The target is a bacterial four-helix bundle protein.

Target sequence: MATESPCTTQPCINRLVRKCSVRAARIRFLPRAFPAYRWGVSAYEDLDAFKACHELTLAVHRVAEKLEERDTTLSGYLWAAALCASSRIARGSGFRNRRMFAACVDRTLAALAEISYYLEMGYAMGLISKEERQELESLGGRALFYSMKLVMSLAGGSPNEPA

Starting nanobody, numbered sequentially along the chain: EVQLQESGGGLVQAGGSLRLSCAASGSISSINFAGWYRQAPGKQREVVAVISSGGDTGYVDSVKGRFTISRDNAKNTVYLQMNSLKPEDTAVYYCNVKSFRGPFISEWGKGTLVTVSS

The predicted pose of the binder on its target:
């Protein structure tokens, strides 16, 4: 059986048919509720996991912008992974099913692992400073913890119960 | 490359207490996430308690008020104090640690058996 393709080292164009894309596609956030029937409030913005991932995403963006002139490929993969980390939480919050939400957060965890790899590559190639790497690793550690905590909270409910 | 050594499991009567330890070795400089999980026979592994490098914690509802996760940062060791044990707590307990570094680290211990008799 073919495995799911994560947000990987491939250029963003190759990810158009995958769960996460950077350049050609927007995040698949599908708020279904007509105004009175949103499944809850704007819950993802209040989640510690989203806040931590969003902060990481913004910090990565600043580094990726500087990196683009030196290595557009690494910049693109790094930025794509950062967007994926945050956007999967936002996407997951649109599902009524807690298991589907948790599966989306698993994609956040995968993206965090990719960001860690890209930071190591950029540092090893002299493209990302030690200070930038350390800052992003600190933010990434927080994003990792709160994403794991979110998965934990989603596992505590009924498989069919909304978050 | 990081190895985990769990200890502290055993047989205890209901209402008793045990303290589990998970010592991390190797080159990990900090643990961003540590968690205790458990797996009863025939059931899926479930999370029990989690702790961040900064000391933030989380617990599954069935153990809140009875179990306490803690860590000793100097030793890279994570503890699970289990009080007021119930037969339902009988399981193999596993430690997992993750570190957001290149490379990304996610390691599991081999498990320690906790048996709570009635």
């Amino acid at each position: 059986m073919a495995t799911e393709s994560p947000c990987t080292t491939q250029p963003c164009i190759n990810r158009l048919v995958r769960k996460c894309s950077v350049r050609a596609a927007r995040i698949r956030f599908l708020p279904r509720a007509f105004p009175a029937y949103r499944w809850g409030v704007s819950a993802y913005e209040d989640l510690d996991a989203f806040k931590a991932c969003h902060e990481l995403t913004l910090a990565v963006h600043r580094v990726a912008e500087k990196l683009e002139e030196r290595d557009t490929t690494l910049s693109g993969y790094l930025w794509a992974a950062a967007l994926c980390a945050s956007s999967r939480i936002a996407r997951g919050s649109g599902f009524r099913n807690r298991r589907m939400f948790a599966a989306c957060v698993d994609r956040t965890l995968a993206a965090l692992a990719e960001i860690s790899y890209y930071l190591e590559m950029g540092y090893a190639m002299g493209l990302i400073s030690k200070e930038e790497r350390q800052e992003l690793e600190s933010l990434g550690g927080r994003a990792l913890f709160y994403s794991m905590k979110l998965v934990m909270s989603l596992a505590g409910g009924s498989p069919n119960e909304p978050a | 490359e990081v190895q985990l050594q769990e200890s502290g499991g055993g047989l205890v009567q209901a209402g008793g207490s045990l303290r589990l330890s998970c010592a991390a070795s190797g080159s990990i400089s900090s643990i961003n996430f540590a968690g205790w999980y458990r797996q009863a026979p025939g059931k899926q592994r479930e999370v029990v308690a989690v702790i961040s490098s900064g000391g933030d914690t989380g617990y599954v509802d069935s153990v809140k008020g009875r179990f306490t996760i803690s860590r000793d940062n100097a030793k890279n060791t994570v503890y699970l104090q289990m009080n007021s044990l119930k037969p339902e707590d009988t399981a193999v307990y596993y430690c997992n640690v993750k570190s957001f570094r290149g490379p990304f680290i996610s390691e599991w211990g081999k498990g320690t058996l906790v048996t709570v008799s009635s």

All structures and binding effects described here are computed, and only experiments could confirm them.

## Positions 52 and 100

With asparagine in place of Ser52 and isoleucine in place of Phe100, the nanobody was predicted to bind worse. In CDR2, Asn52 lay against the target's Phe145 as serine had. In CDR3, Phe100 had spanned the target's Leu112, Ile115, Ser116, Leu119, Glu137, Gly140 and Gly141, whereas isoleucine reached only Leu112, Ser116 and Gly140. Neither substitution could be blamed individually, and the starting design remained the parent.

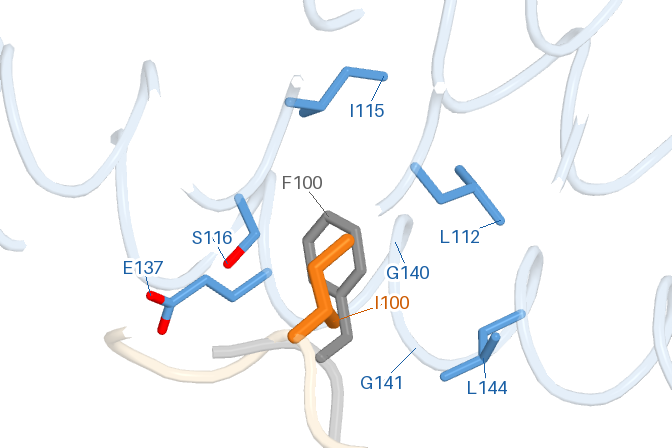
Isoleucine (orange) in place of Phe100 (gray), with target residues including Leu112, Ser116 and Gly140 in blue. Here and below, any dashes link polar atoms that lie close in one sampled model; the text follows the consensus of the predictions, so the two can differ.

## Position 104

Proline in place of Phe104 made a much poorer predicted binder, with no reliable pose. This CDR3 ring had rested on the target's Ala113, Ser116 and Leu144. Proline probably both removed that cover and constrained the loop's backbone.

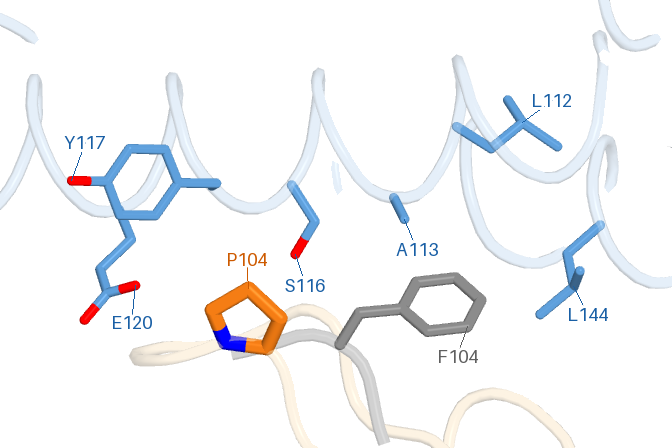
Proline in place of Phe104, near the target's Ala113, Ser116 and Leu144.

## Positions 99 and 100

Isoleucine in place of Ser99, together with threonine in place of Phe100, sharply reduced predicted binding. Ser99 had only grazed the target's Leu144, while Phe100 had been broadly engaged. Losing the ring was a plausible cause, but the mutant had no dependable pose to inspect.

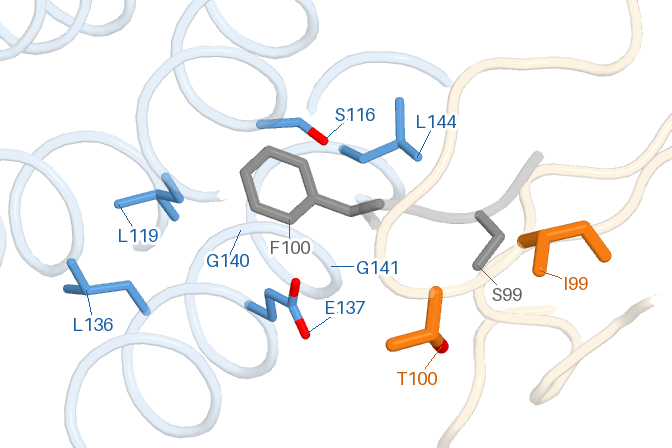
Threonine in place of Phe100 and isoleucine in place of Ser99, laid onto the parent's pose near the target's Ser116, Glu137 and Leu144.

## Positions 56 and 104

The modelled interface deteriorated badly with valine in place of Asp56 and leucine in place of Phe104. In CDR2, Asp56 had touched the target's Phe145 and hydrogen-bonded to Tyr146, a bond that valine's side chain cannot make. Leucine also offered less surface than Phe104. Either loss may explain why no convincing pose emerged.

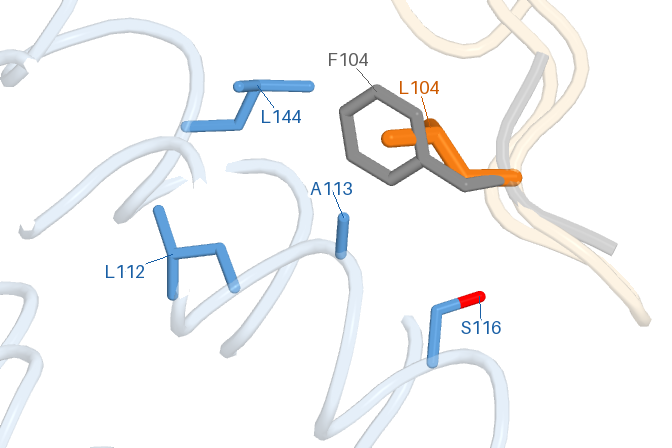
Leucine in place of Phe104, beside the target's Leu112, Ala113, Ser116 and Leu144.

## Position 100

Threonine in place of Phe100, on its own, weakened the modelled interaction. The small polar side chain merely brushed the target's Glu137, and the nanobody shifted. Its Lys98 gained a salt bridge to Glu137 but left the target's Met148. Threonine apparently offered too little nonpolar surface to anchor the loop.

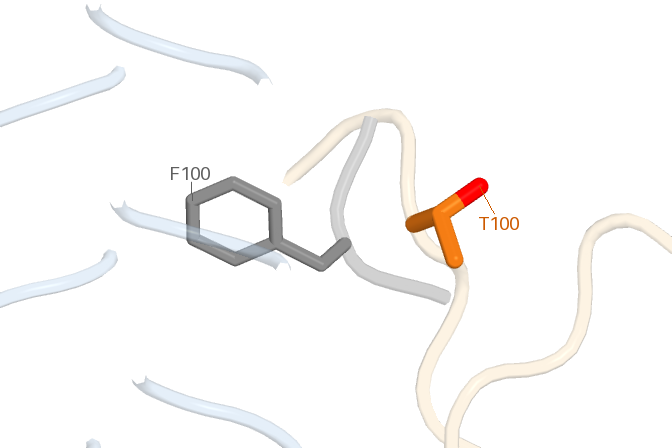
Threonine in place of Phe100, with the parent laid onto the new pose and no target residue close enough to draw.

## Positions 100 and 104

A mutant with methionine in place of Phe100 and lysine in place of Phe104 was a poorer predicted binder. Methionine kept much of the ring's footprint, including the target's Leu112, Ile115 and Gly140. Lys104 found no stable partner, and the nanobody's Lys98 came away from the target's Leu144 and Met148. A charge may suit the largely nonpolar patch under position 104 poorly, though it was not tested alone.

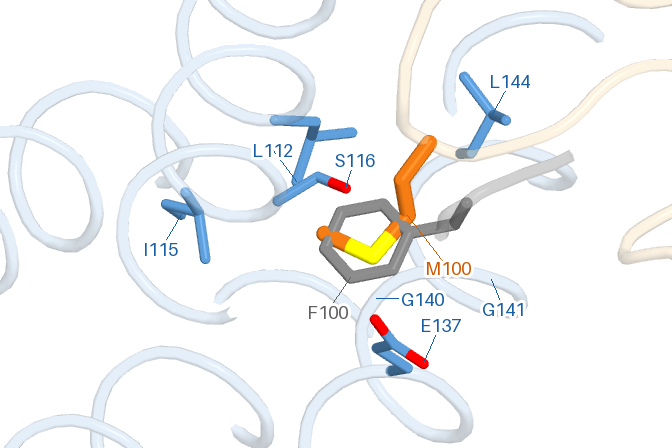
Methionine in place of Phe100, among the target's Leu112, Ile115, Ser116 and Gly140.

## Position 59

Predicted binding fell with tryptophan in place of Tyr59. Both rings at this CDR2 position only skimmed the target's Met152, so the contacts did not explain the decline.

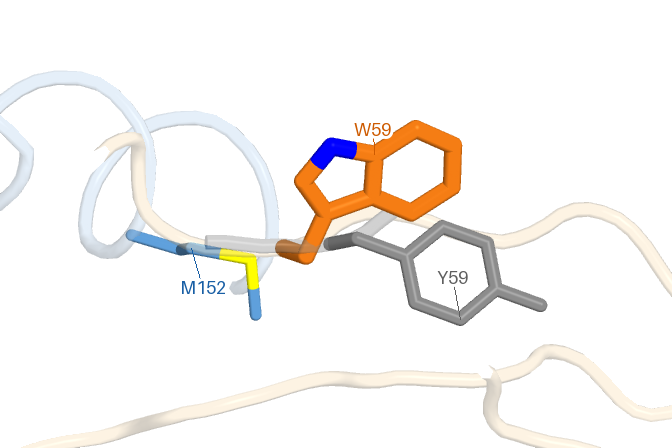
Tryptophan in place of Tyr59, near the target's Met152.

## Positions 32 and 102

With aspartate in place of Asn32 and serine in place of Gly102, predicted binding improved. In CDR1, Asp32 sat against the target's Gly141 just as asparagine had. In CDR3, Gly102 had offered only a backbone hydrogen bond to the target's Ser116. Serine bonded to that residue's backbone, touched Glu120 and hydrogen-bonded to Arg133.

A small hydroxyl side chain seemed well matched to these charged neighbours, although Asp32 may also have contributed. Both substitutions were kept, and this mutant became the parent.

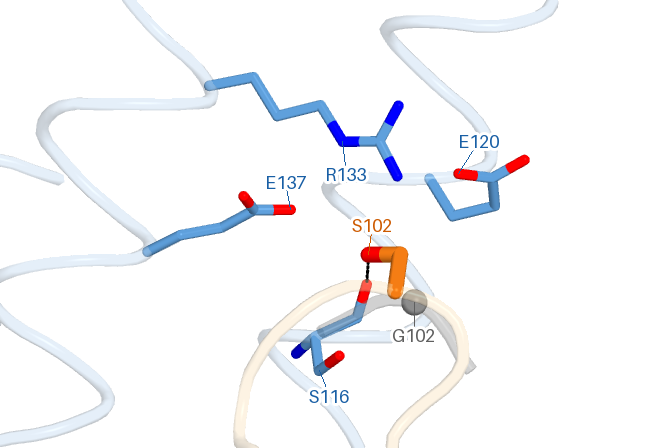
Serine in place of Gly102, with the target's Ser116, Glu120, Arg133 and Glu137.

## Position 100

Leucine in place of Phe100 was predicted to bind worse than the new parent. It kept the target's Leu112 and Gly140 and the backbone bond to Ser116, and reached Leu144, but gave up the ring's other contacts. The nanobody's Phe104 also lost its packing against Ser116 and Leu144, suggesting that leucine's shape disturbed the rest of the loop.

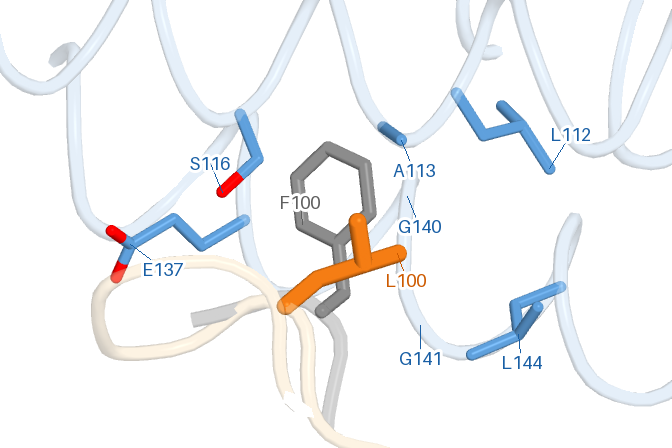
Leucine in place of Phe100, near the target's Leu112, Gly140 and Leu144.

## Position 100

The modelled interaction became far weaker with glutamine in place of Phe100. Like threonine, it hardly touched the target's Glu137, and the pose moved. The nanobody's Lys98, Arg101 and Ser102 lost their packing on the target's Met148, Glu137 and Glu120, respectively. A polar amide was probably a poor match for the surface around Leu112 and Gly140.

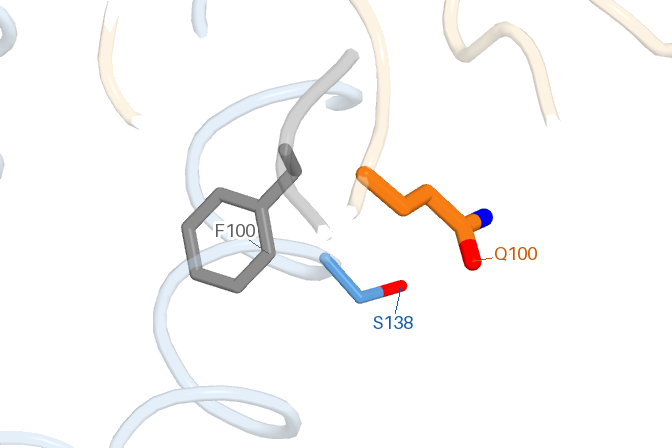
Glutamine in place of Phe100, with the parent laid onto the new pose and the target's Ser138 drawn.

## Positions 33 and 52

Glutamine in place of Phe33 and arginine in place of Ser52 gave a far poorer predicted binder, without a trustworthy pose. Phe33, in CDR1, had covered the target's Phe145 and Met148, and Ser52 had also met Phe145. Two long polar side chains may have been hard to accommodate against this greasy patch.

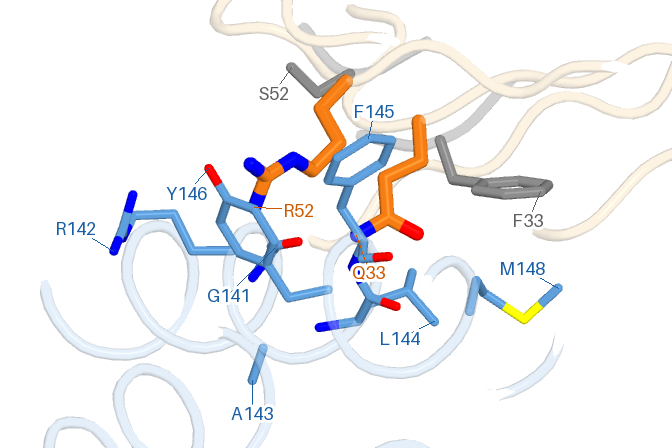
Glutamine in place of Phe33 and arginine in place of Ser52, laid onto the parent's pose near the target's Phe145 and Met148.

## Position 58

Lysine in place of Gly58 greatly reduced predicted binding and left the pose uncertain. This CDR2 glycine had made only glancing contact with the target's Lys149 and Met152. Lysine may have crowded the site, repelled Lys149 or strained a backbone that needed glycine.

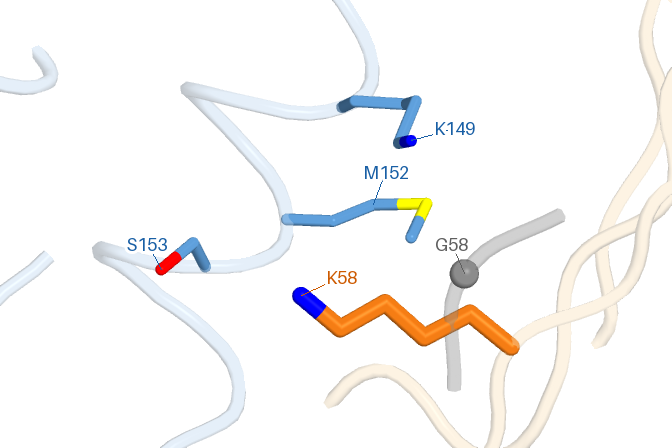
Lysine in place of Gly58, near the target's Lys149, Met152 and Ser153.

## Positions 32 and 100

Predicted binding was essentially unchanged with threonine in place of Asp32 and tryptophan in place of Phe100. Thr32 kept the target's Gly141 and added Leu144, while tryptophan preserved most of the old ring's contacts. However, the nanobody's Ser102 left the target's Glu120, and its Arg101 came near the like-charged Arg133. Gains and losses may have cancelled, and the parent was retained.

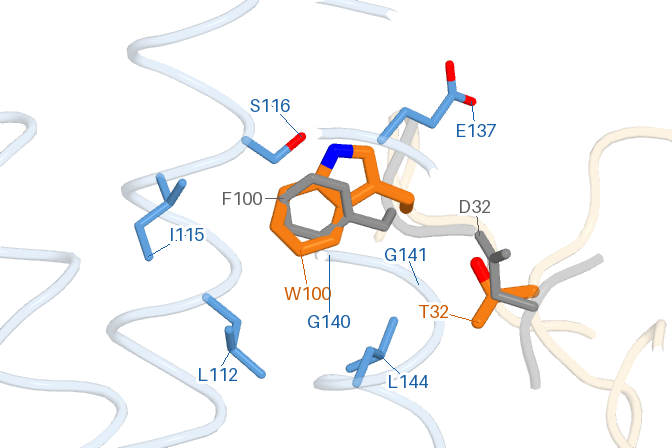
Tryptophan in place of Phe100 and threonine in place of Asp32, with the target's Leu112, Gly140, Gly141 and Leu144.

## Positions 33 and 99

Threonine in place of Phe33, combined with glutamate in place of Ser99, made the modelled interface deteriorate. Thr33 still met the target's Phe145 and Met148, and Glu99 stayed as marginal to Leu144 as serine had been. Elsewhere, the nanobody's Phe100, Ser102 and Phe104 each lost some packing, so either substitution may have unsettled CDR3.

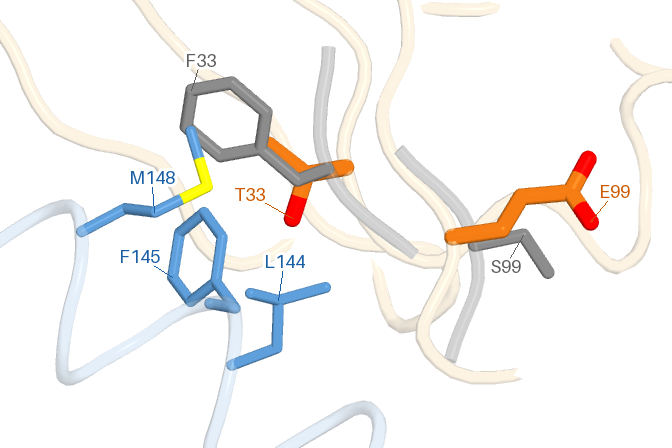
Threonine in place of Phe33 and glutamate in place of Ser99, beside the target's Leu144, Phe145 and Met148.

## Position 100

Isoleucine in place of Phe100, this time alone, was predicted to bind better, and the mutant became the parent. It retained the target's Leu112 and Gly140 and the backbone bond to Ser116, while shedding the ring's wider contacts, so the contacts did not explain the gain.

Its branched shape may have suited the loop better than leucine's. The earlier isoleucine mutant had carried Asn52 and lacked Asp32 and Ser102, and any of those differences could account for its different outcome.

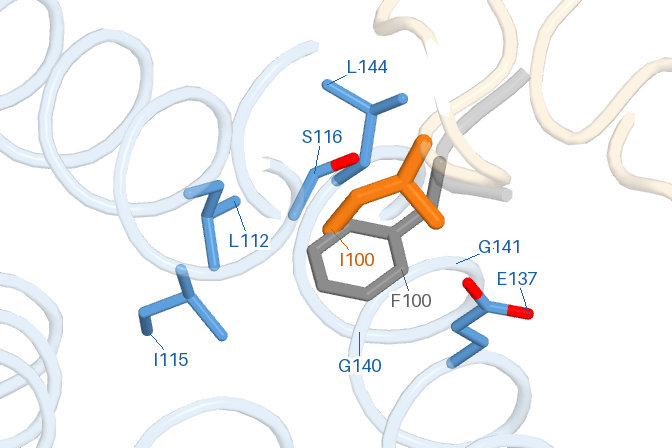
Isoleucine in place of Phe100, near the target's Leu112, Ser116 and Gly140.

## Position 98

With glycine in place of Lys98, the nanobody was predicted to bind far worse. This CDR3 lysine had lain across the target's Leu144 and Met148, probably using its hydrocarbon stem. Glycine made no lasting contact, the pose shifted, and the nanobody's Ser102 and Phe104 left the target's Glu120 and Ala113.

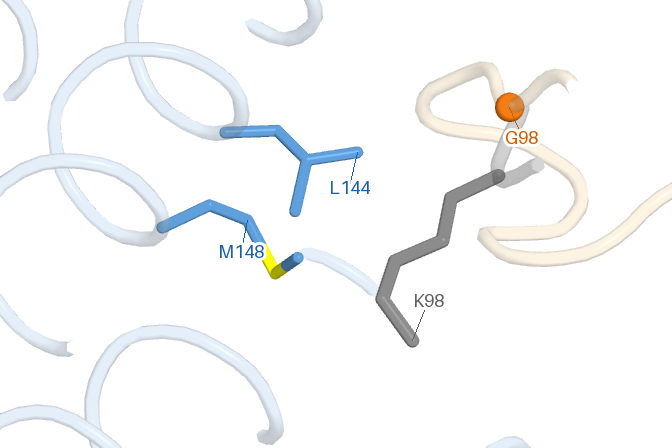
Glycine in place of Lys98, beside the target's Leu144 and Met148.

## The best design and its lessons

The best design carried Asp32, Ile100 and Ser102. It was a far better predicted binder than the starting nanobody, with a confidently modelled interface.

Its sequence: EVQLQESGGGLVQAGGSLRLSCAASGSISSIDFAGWYRQAPGKQREVVAVISSGGDTGYVDSVKGRFTISRDNAKNTVYLQMNSLKPEDTAVYYCNVKSIRSPFISEWGKGTLVTVSS

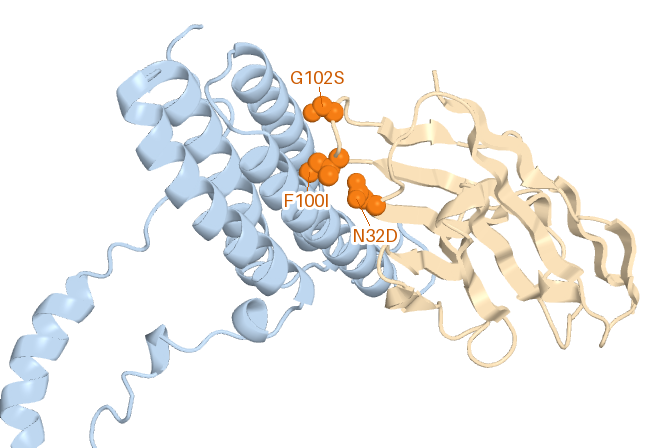
The whole final complex, with the target pale blue, the nanobody pale orange and the substituted side chains as orange spheres.

The predictions favored nonpolar cover for the target's Leu144, Phe145, Met148 and Met152, supplied by the nanobody's Phe33, Val47, Val50, Val60 and the stem of Lys98. Alongside these, the small Ser52 met the target's Phe145, while Asp56 and the backbone of Thr57 hydrogen-bonded to the target's Tyr146 and Lys149.

In CDR3, they favored a hydrophobic residue at position 100 against the target's Leu112 and Gly140. Shape mattered more than size, with isoleucine ahead of phenylalanine and leucine behind it. They also favored keeping Phe104 over the target's Ala113 and, in company with Asp32, a small polar serine at 102 beside the target's Glu120 and Arg133.

The predictions argued against polar residues at 100, proline at 104, removing the side chain at 98, and putting lysine at 58 or tryptophan at 59, even though the original residues at those last two positions scarcely met the target.